Nanobody substitutions against a cyanobacterial histidine phosphatase family protein

The target was a histidine phosphatase family protein from Cyanobacteriota. The site was built largely from loops, mixing aromatic residues with acidic and basic ones. All structures and binding effects described here were computed, and none was measured.

Target sequence: MSQTIWIARHGNRLDFVRPEWFDTADRRYDPPLSKDGFVQAKQLAQRLKGENIRHIFASPFLRTVQTAHAVAEALDLPLKLEWGICEWLNPEWMSTKPETAPLAELVKKYPRIDLNYQSYLVPQYPEAPESVCLNRAAKTASYLAATFSEDILLVGHGATVLGSTMGFIPGVTDFDIRTPLCCLVKLVRENDQWAIPQSGSHWRIALNGDTSHLDEPISSRTTAWSIK

Starting nanobody: QVQLQESGGGLVQAGGSLRLSCAVSGITLRYYNLYWYRQAPGKQRELVAIIETFGGADYADSAKGRFTISRDNTKNTVYLQMDNLKPEDTAVYYCNAYGGGKNYWGQGTQVTVSS

Structure prediction before any mutation:
Amino acid sequence: MSQTIWIARHGNRLDFVRPEWFDTADRRYDPPLSKDGFVQAKQLAQRLKGENIRHIFASPFLRTVQTAHAVAEALDLPLKLEWGICEWLNPEWMSTKPETAPLAELVKKYPRIDLNYQSYLVPQYPEAPESVCLNRAAKTASYLAATFSEDILLVGHGATVLGSTMGFIPGVTDFDIRTPLCCLVKLVRENDQWAIPQSGSHWRIALNGDTSHLDEPISSRTTAWSIK
Amino acid sequence: QVQLQESGGGLVQAGGSLRLSCAVSGITLRYYNLYWYRQAPGKQRELVAIIETFGGADYADSAKGRFTISRDNTKNTVYLQMDNLKPEDTAVYYCNAYGGGKNYWGQGTQVTVSS
């Protein structure tokens, strides 16, 4: 049975649109989606509604939960929170281990969260260099695809969209993969009989950071600093 | 100590080209969203171009098709290639880096486009 892997990045972030959010933020490294970020999440959900996705995994960061929950509602599926595809725990960005919302708080607002699912991998803060994050995301994506044989969706961040893709396609770099906000990467398995001699499992990128589902893909990112 | 230092500005005739550079020290450029802003005399600072950490480049309507933002992570430097320059592009151009709630500005470089 041929498996399709869908990988998405979260929608636009509130701190990108309204930097003053930091003045009152409870969790400085866990910004929610902006208003246009929620519109993007809905557009992503609509784009995926006709696909045969059976399992949805998301980073536990609020912006990825919010993005993935919109898809979970549209597909009538549970949402599994997976630390293995969480944001890069970069000490240059984050002077301390980032705090995220407790699961009990999240499930009140996002009731599709599957409380029985446990993360395959929980990364340790700090993560340096970048390859530490990319490798754990690759491991996680490969594990999930091997464990859940149906089509799956992974909702992560720029670094972990790249890292998850690397779990399937050897030699992929940030020059090869586009990761704009709320984009889609679609990976499809090649036929085994098509495989070149001495090749392993073969995956093809059918969508590379695709944003064709978004109505206004760029203007929301251009205002992050205009008000200062 | 974080420093962003723009260079490559100057006087150019309309229709000409300039390449701005922003040399960055004290942070790893790859990890930041990078912006070029400009400010003409008596006007508000306006966004010109963005290049995201893991996304693509994007441009203000006034810059689309004429300007190209890029970066070289090995030199820790961001660039703005400006082609087909017009007198209304005359401004001080500022480099900006944003990430992890941190916001860094360069000192600016003057671009003057004469007709």

Numbering runs sequentially along each chain, without an antibody scheme. Initially, the binder's CDR1 lay against target W88, E92 and W93, CDR2 reached toward G158 and A159, and CDR3 met D15 and F16. Each variant was built on the best design so far, called the reference.

Following I27M+G55R, the binder was predicted to bind far less tightly. In the reference, I27 in CDR1 had only grazed target E92, and G55 in CDR2 had sat near target R9, T179 and P180. The variant had no reliable pose. A long, positive side chain beside R9 may have been unwelcome, but the methionine could also have contributed.

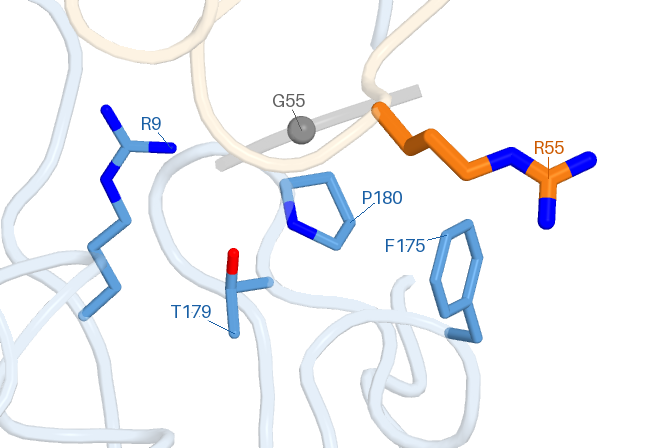
G55R near target R9, T179 and P180, with the variant laid onto the earlier pose, the old side chain gray, the new one orange and target residues blue. Throughout, dashed lines are the polar contacts of just the one model drawn; the text goes by what most predictions agree on, which may be fewer bonds.

The R30H+G55V variant was expected to bind about as well as the reference, and was not kept. In CDR1, H30 replaced the arginine's salt bridges to target E130 and D174 with hydrogen bonds. V55 rested on target P180 and made a backbone hydrogen bond with R178. The pose shifted, and binder E52 lost its salt bridge to target R9, so gains and losses may have cancelled.

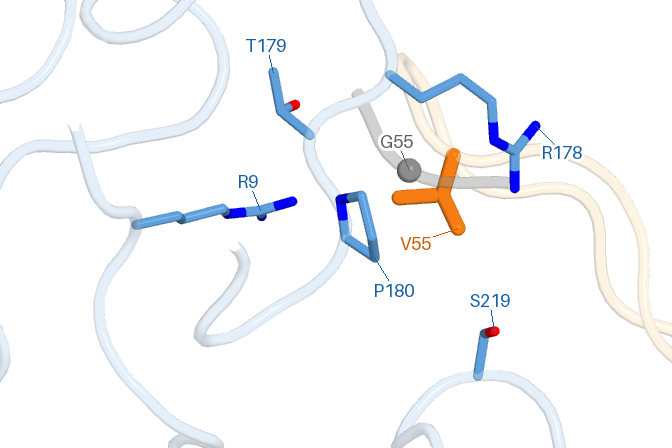
G55V with target R9, R178, T179 and P180.

I50W came out as probably a neutral change in the prediction, leaving the reference in place. The CDR2 isoleucine had leaned on target R221, which the tryptophan hardly reached. That contact apparently mattered little.

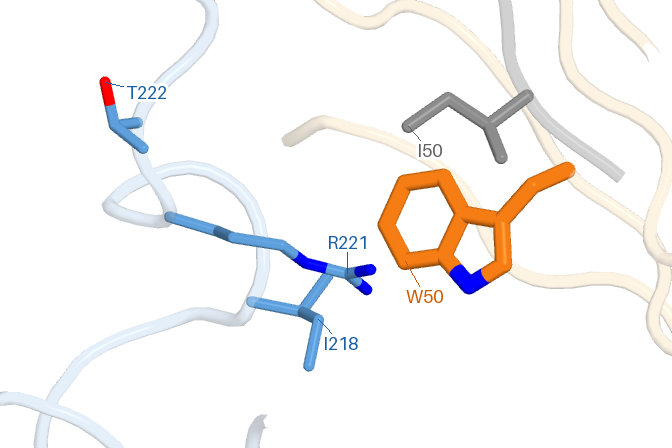
I50W with target I218, R221 and T222.

G100Y+K102L, both in CDR3, seemed favorable to predicted binding, and this variant became the reference. G100 had only brushed target Y29 and W93. The tyrosine settled among target R13, Y29, W93 and M94 and hydrogen bonded to R63 and E87, as suits a ring with a polar tip. L102 traded the lysine's hydrogen bond to the target E92 backbone for nonpolar contact with W93. These gains apparently outweighed the packing that binder F54 lost as the pose shifted.

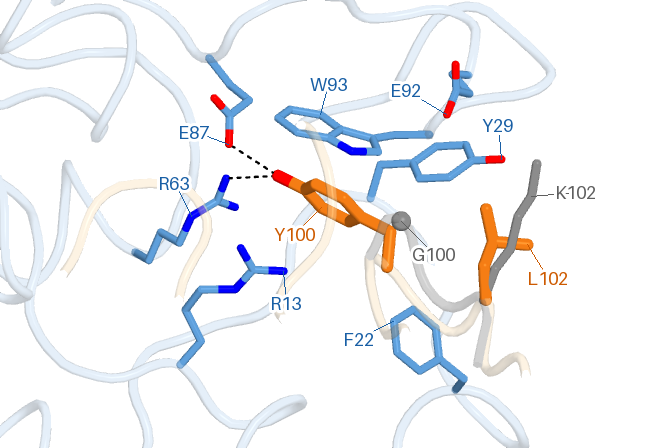
G100Y+K102L with target R13, Y29, R63, E87, E92 and W93.

In the modelled complex, Y98N was a strongly affinity-reducing change. The CDR3 tyrosine had lain against target F16, and with asparagine no dependable pose emerged. A short amide presumably could not replace the aromatic surface.

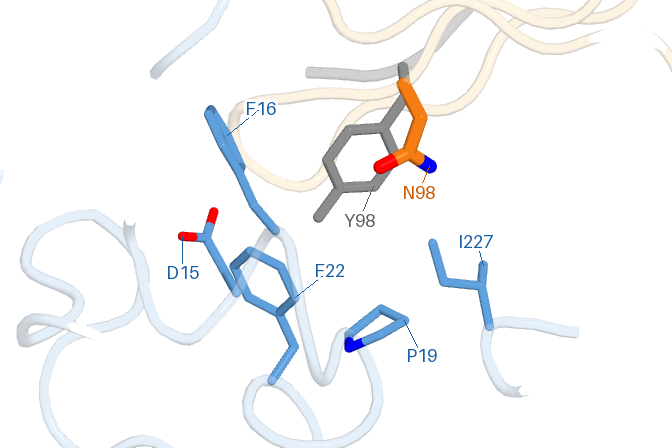
Y98N with target D15, F16 and F22.

Applied to the reference, G55A+G101D favored predicted binding, and both substitutions were carried forward. G55 had no lasting contact by then, whereas alanine touched target P180. In CDR3, G101 had skimmed target F22 and R28, and the aspartate pressed against both and formed a salt bridge with R28. Binder F54 also gained target L162, and Y100 gained P31. The charge pairing was a plausible cause, though neither substitution was tested alone.

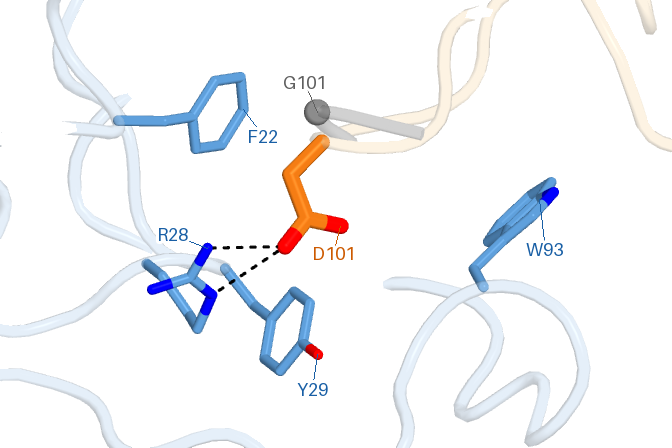
G101D with target F22, R28, Y29 and W93.

With Y32G+N33L in CDR1, the binder was expected to hold the target less tightly. Y32 had hydrogen bonded to target E92 and covered E92 and W93, and glycine kept none of this. L33 sat more firmly on target F16 than the asparagine had, but the pose moved and binder Y98 lost its own F16 contact. The new packing seemingly could not make up for the lost ring.

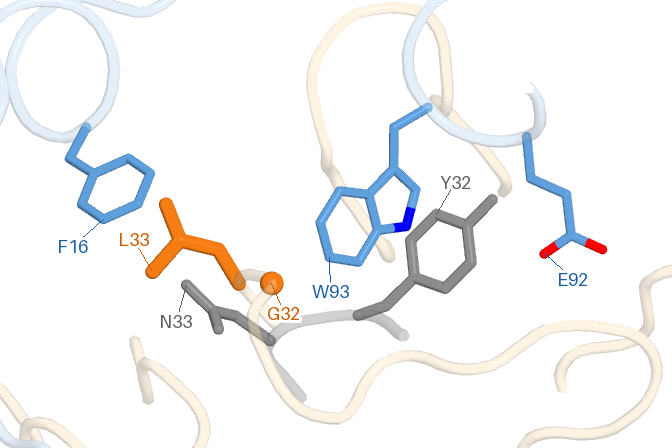
Y32G+N33L with target F16, E92 and W93.

The R30Q+Y31L variant was predicted to show much weaker binding than the reference. R30 had paired with target E130 and D174, while its CDR1 neighbor Y31 had nestled against W88, E92 and W93. In the shifted pose, Q30 was only just within reach of target V122, L31 lay on Q124, and binder T28 and Y32 let go of E92. Removing the charge and the ring together apparently dislodged the loop.

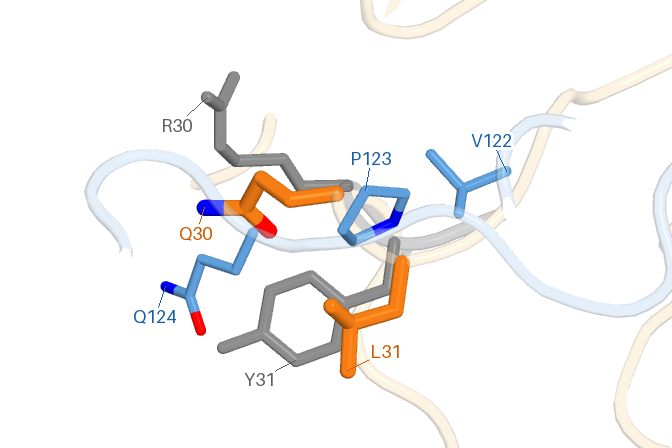
R30Q+Y31L with target V122, P123 and Q124, the old binder laid onto the new pose.

Y32W was modelled as a much better binder and became the reference. Like the tyrosine, tryptophan hydrogen bonded to target E92 and lay against E92 and W93, so its own contacts did not explain the gain. Next door, binder Y31 gave up packing on target W93 but picked up N90 and A128, while A55 left P180. The larger ring may have seated CDR1 better.

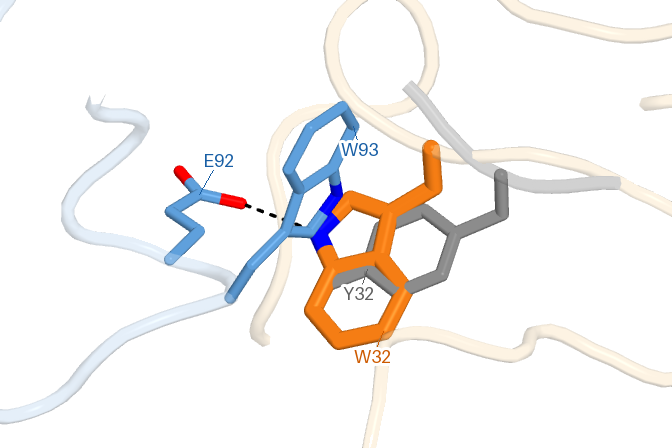
Y32W with target E92 and W93.

Y100D appeared highly unfavorable to predicted binding. The aspartate formed a salt bridge with target R13, but lost the tyrosine's packing on R13, F22, Y29, P31, W93 and M94 and its hydrogen bonds to R63 and E87. A charge pair seemed a poor substitute for filling this pocket.

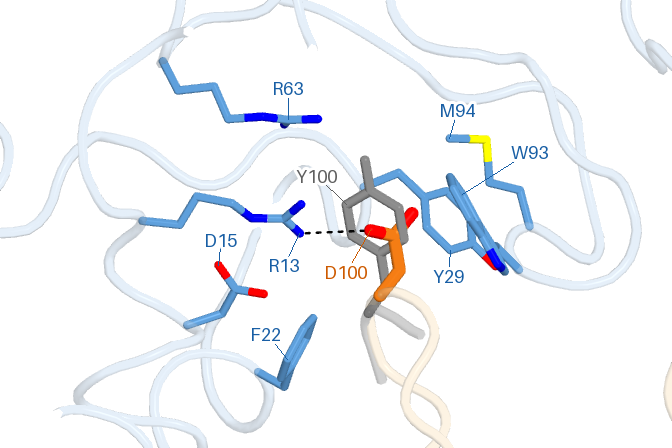
Y100D with target R13, F22, Y29, R63, W93 and M94.

For the computed complex, E52R+Y98G sharply reduced affinity. E52 in CDR2 had formed a salt bridge with target R9, and Y98 had hydrogen bonded to target D15 and rested on F16. No trustworthy pose remained. Placing arginine near R9 could have caused repulsion, though Y98N suggested that losing the tyrosine might have been enough.

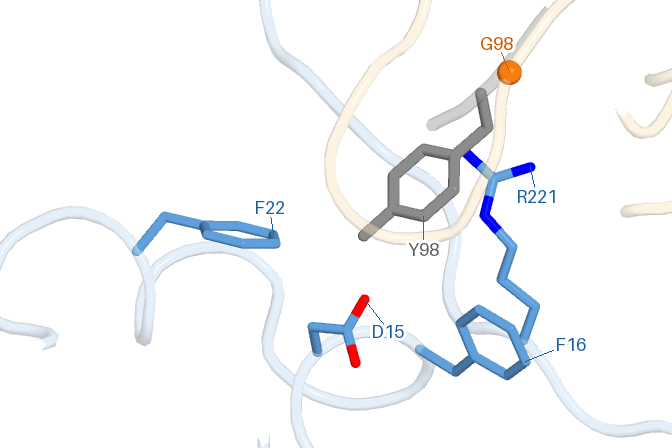
Y98G with target D15, F16 and F22, the variant laid onto the earlier pose.

Introduced into the reference, W32H+Y100F disfavored binding in the prediction. H32 still touched target E92 but lost the hydrogen bond and the W93 contact. F100 kept the pocket packing and gained a backbone hydrogen bond with target R28, yet had no hydroxyl for R63 and E87. Either substitution could have been responsible.

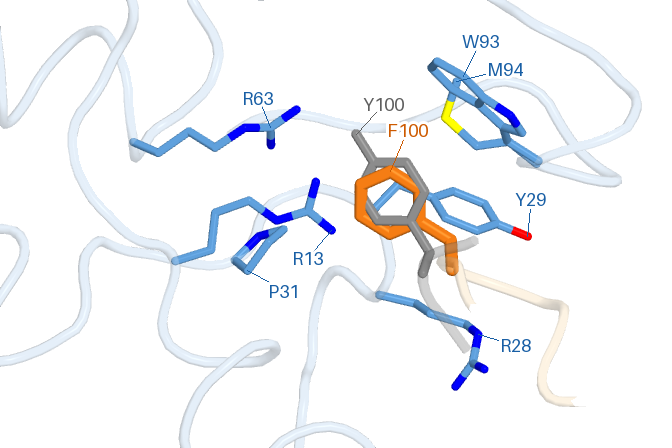
Y100F with target R13, R28, Y29, P31, R63, W93 and M94.

After Y31V+F54P, binding was predicted to be weaker. V31 retained target W88 and a backbone hydrogen bond with W93, but lost N90, E92, A128 and P129. F54 in CDR2 had occupied a hollow lined by target W88, E130, L134, G158, A159 and L162, whereas proline met only L162 and T179. Both replacements were probably too small to cover the same surface.

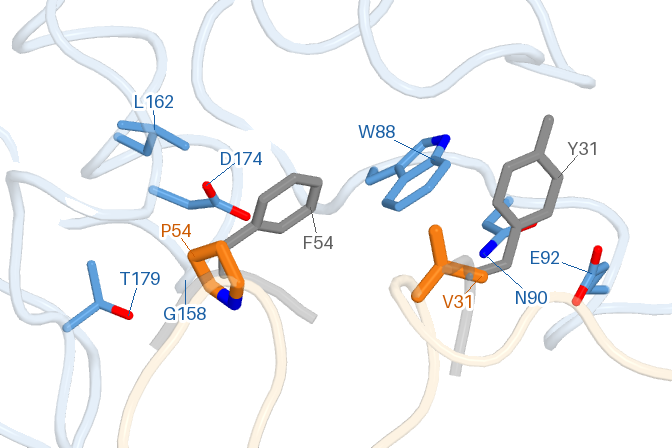
Y31V+F54P with target W88, N90, E92, G158, L162 and T179.

The W32M+L34M variant was expected to bind far more weakly than the reference. M32 lost target E92 and scarcely reached W93, and binder Y31 slipped off N90 and A128. CDR1 position 34 had no persistent target contact before or after. A flexible chain likely could not stand in for the flat indole, although an internal effect of M34 remained possible.

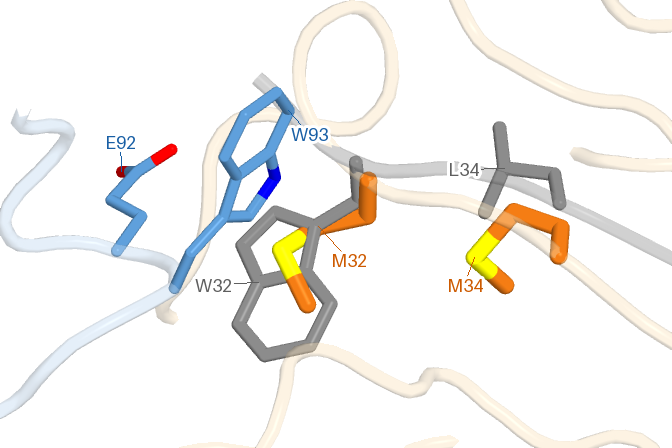
W32M+L34M with target E92 and W93.

F54A was computed to be a worse binder. Alanine packed and hydrogen bonded at target T179 but vacated the hollow the phenylalanine had filled. The pose shifted, and binder Y31 lost target N90 and E92. As a single substitution, it pointed to a role for the ring itself.

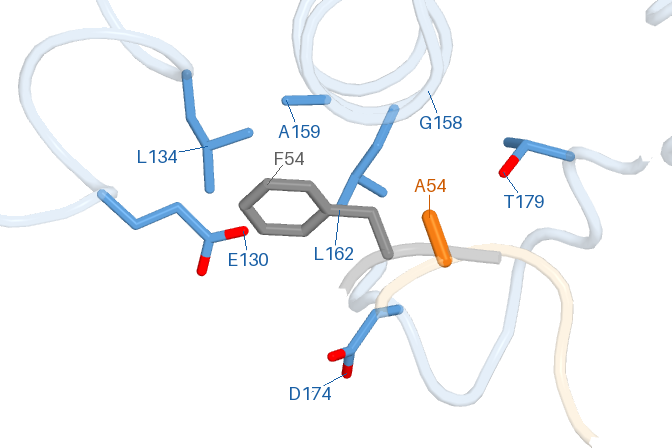
F54A with target E130, L134, G158, A159, L162 and T179.

The best design overall carried Y32W+G55A+G100Y+G101D+K102L. It was predicted to bind far better than the start, with a confidently modelled interface.

Final sequence: QVQLQESGGGLVQAGGSLRLSCAVSGITLRYWNLYWYRQAPGKQRELVAIIETFAGADYADSAKGRFTISRDNTKNTVYLQMDNLKPEDTAVYYCNAYGYDLNYWGQGTQVTVSS

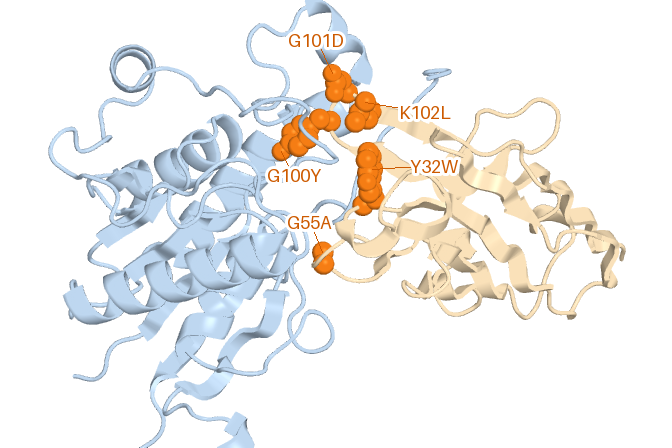
The final complex, with the target pale blue, the binder pale orange and the side chains that differ from the start as orange spheres.

Overall, the predictions favored aromatic binder side chains across this site. Single substitutions supported W32 over target E92 and W93, F54 in the hollow by G158 and L162, Y98 against D15 and F16, and Y100 in the pocket reaching R63 and E87. Paired substitutions also suggested keeping Y31 by target W88 and N90.

Around those rings, the favored design matched charges, with binder R30 facing target E130 and D174, E52 facing R9, and D101 facing R28, though none of these was tested alone. It also had a nonpolar L102 on target W93 and a small residue at binder position 55, while extra bulk at 50 brought nothing. The predictions argued against replacing the rings with small or flexible side chains, even for a new salt bridge, and more tentatively against putting arginine near target R9.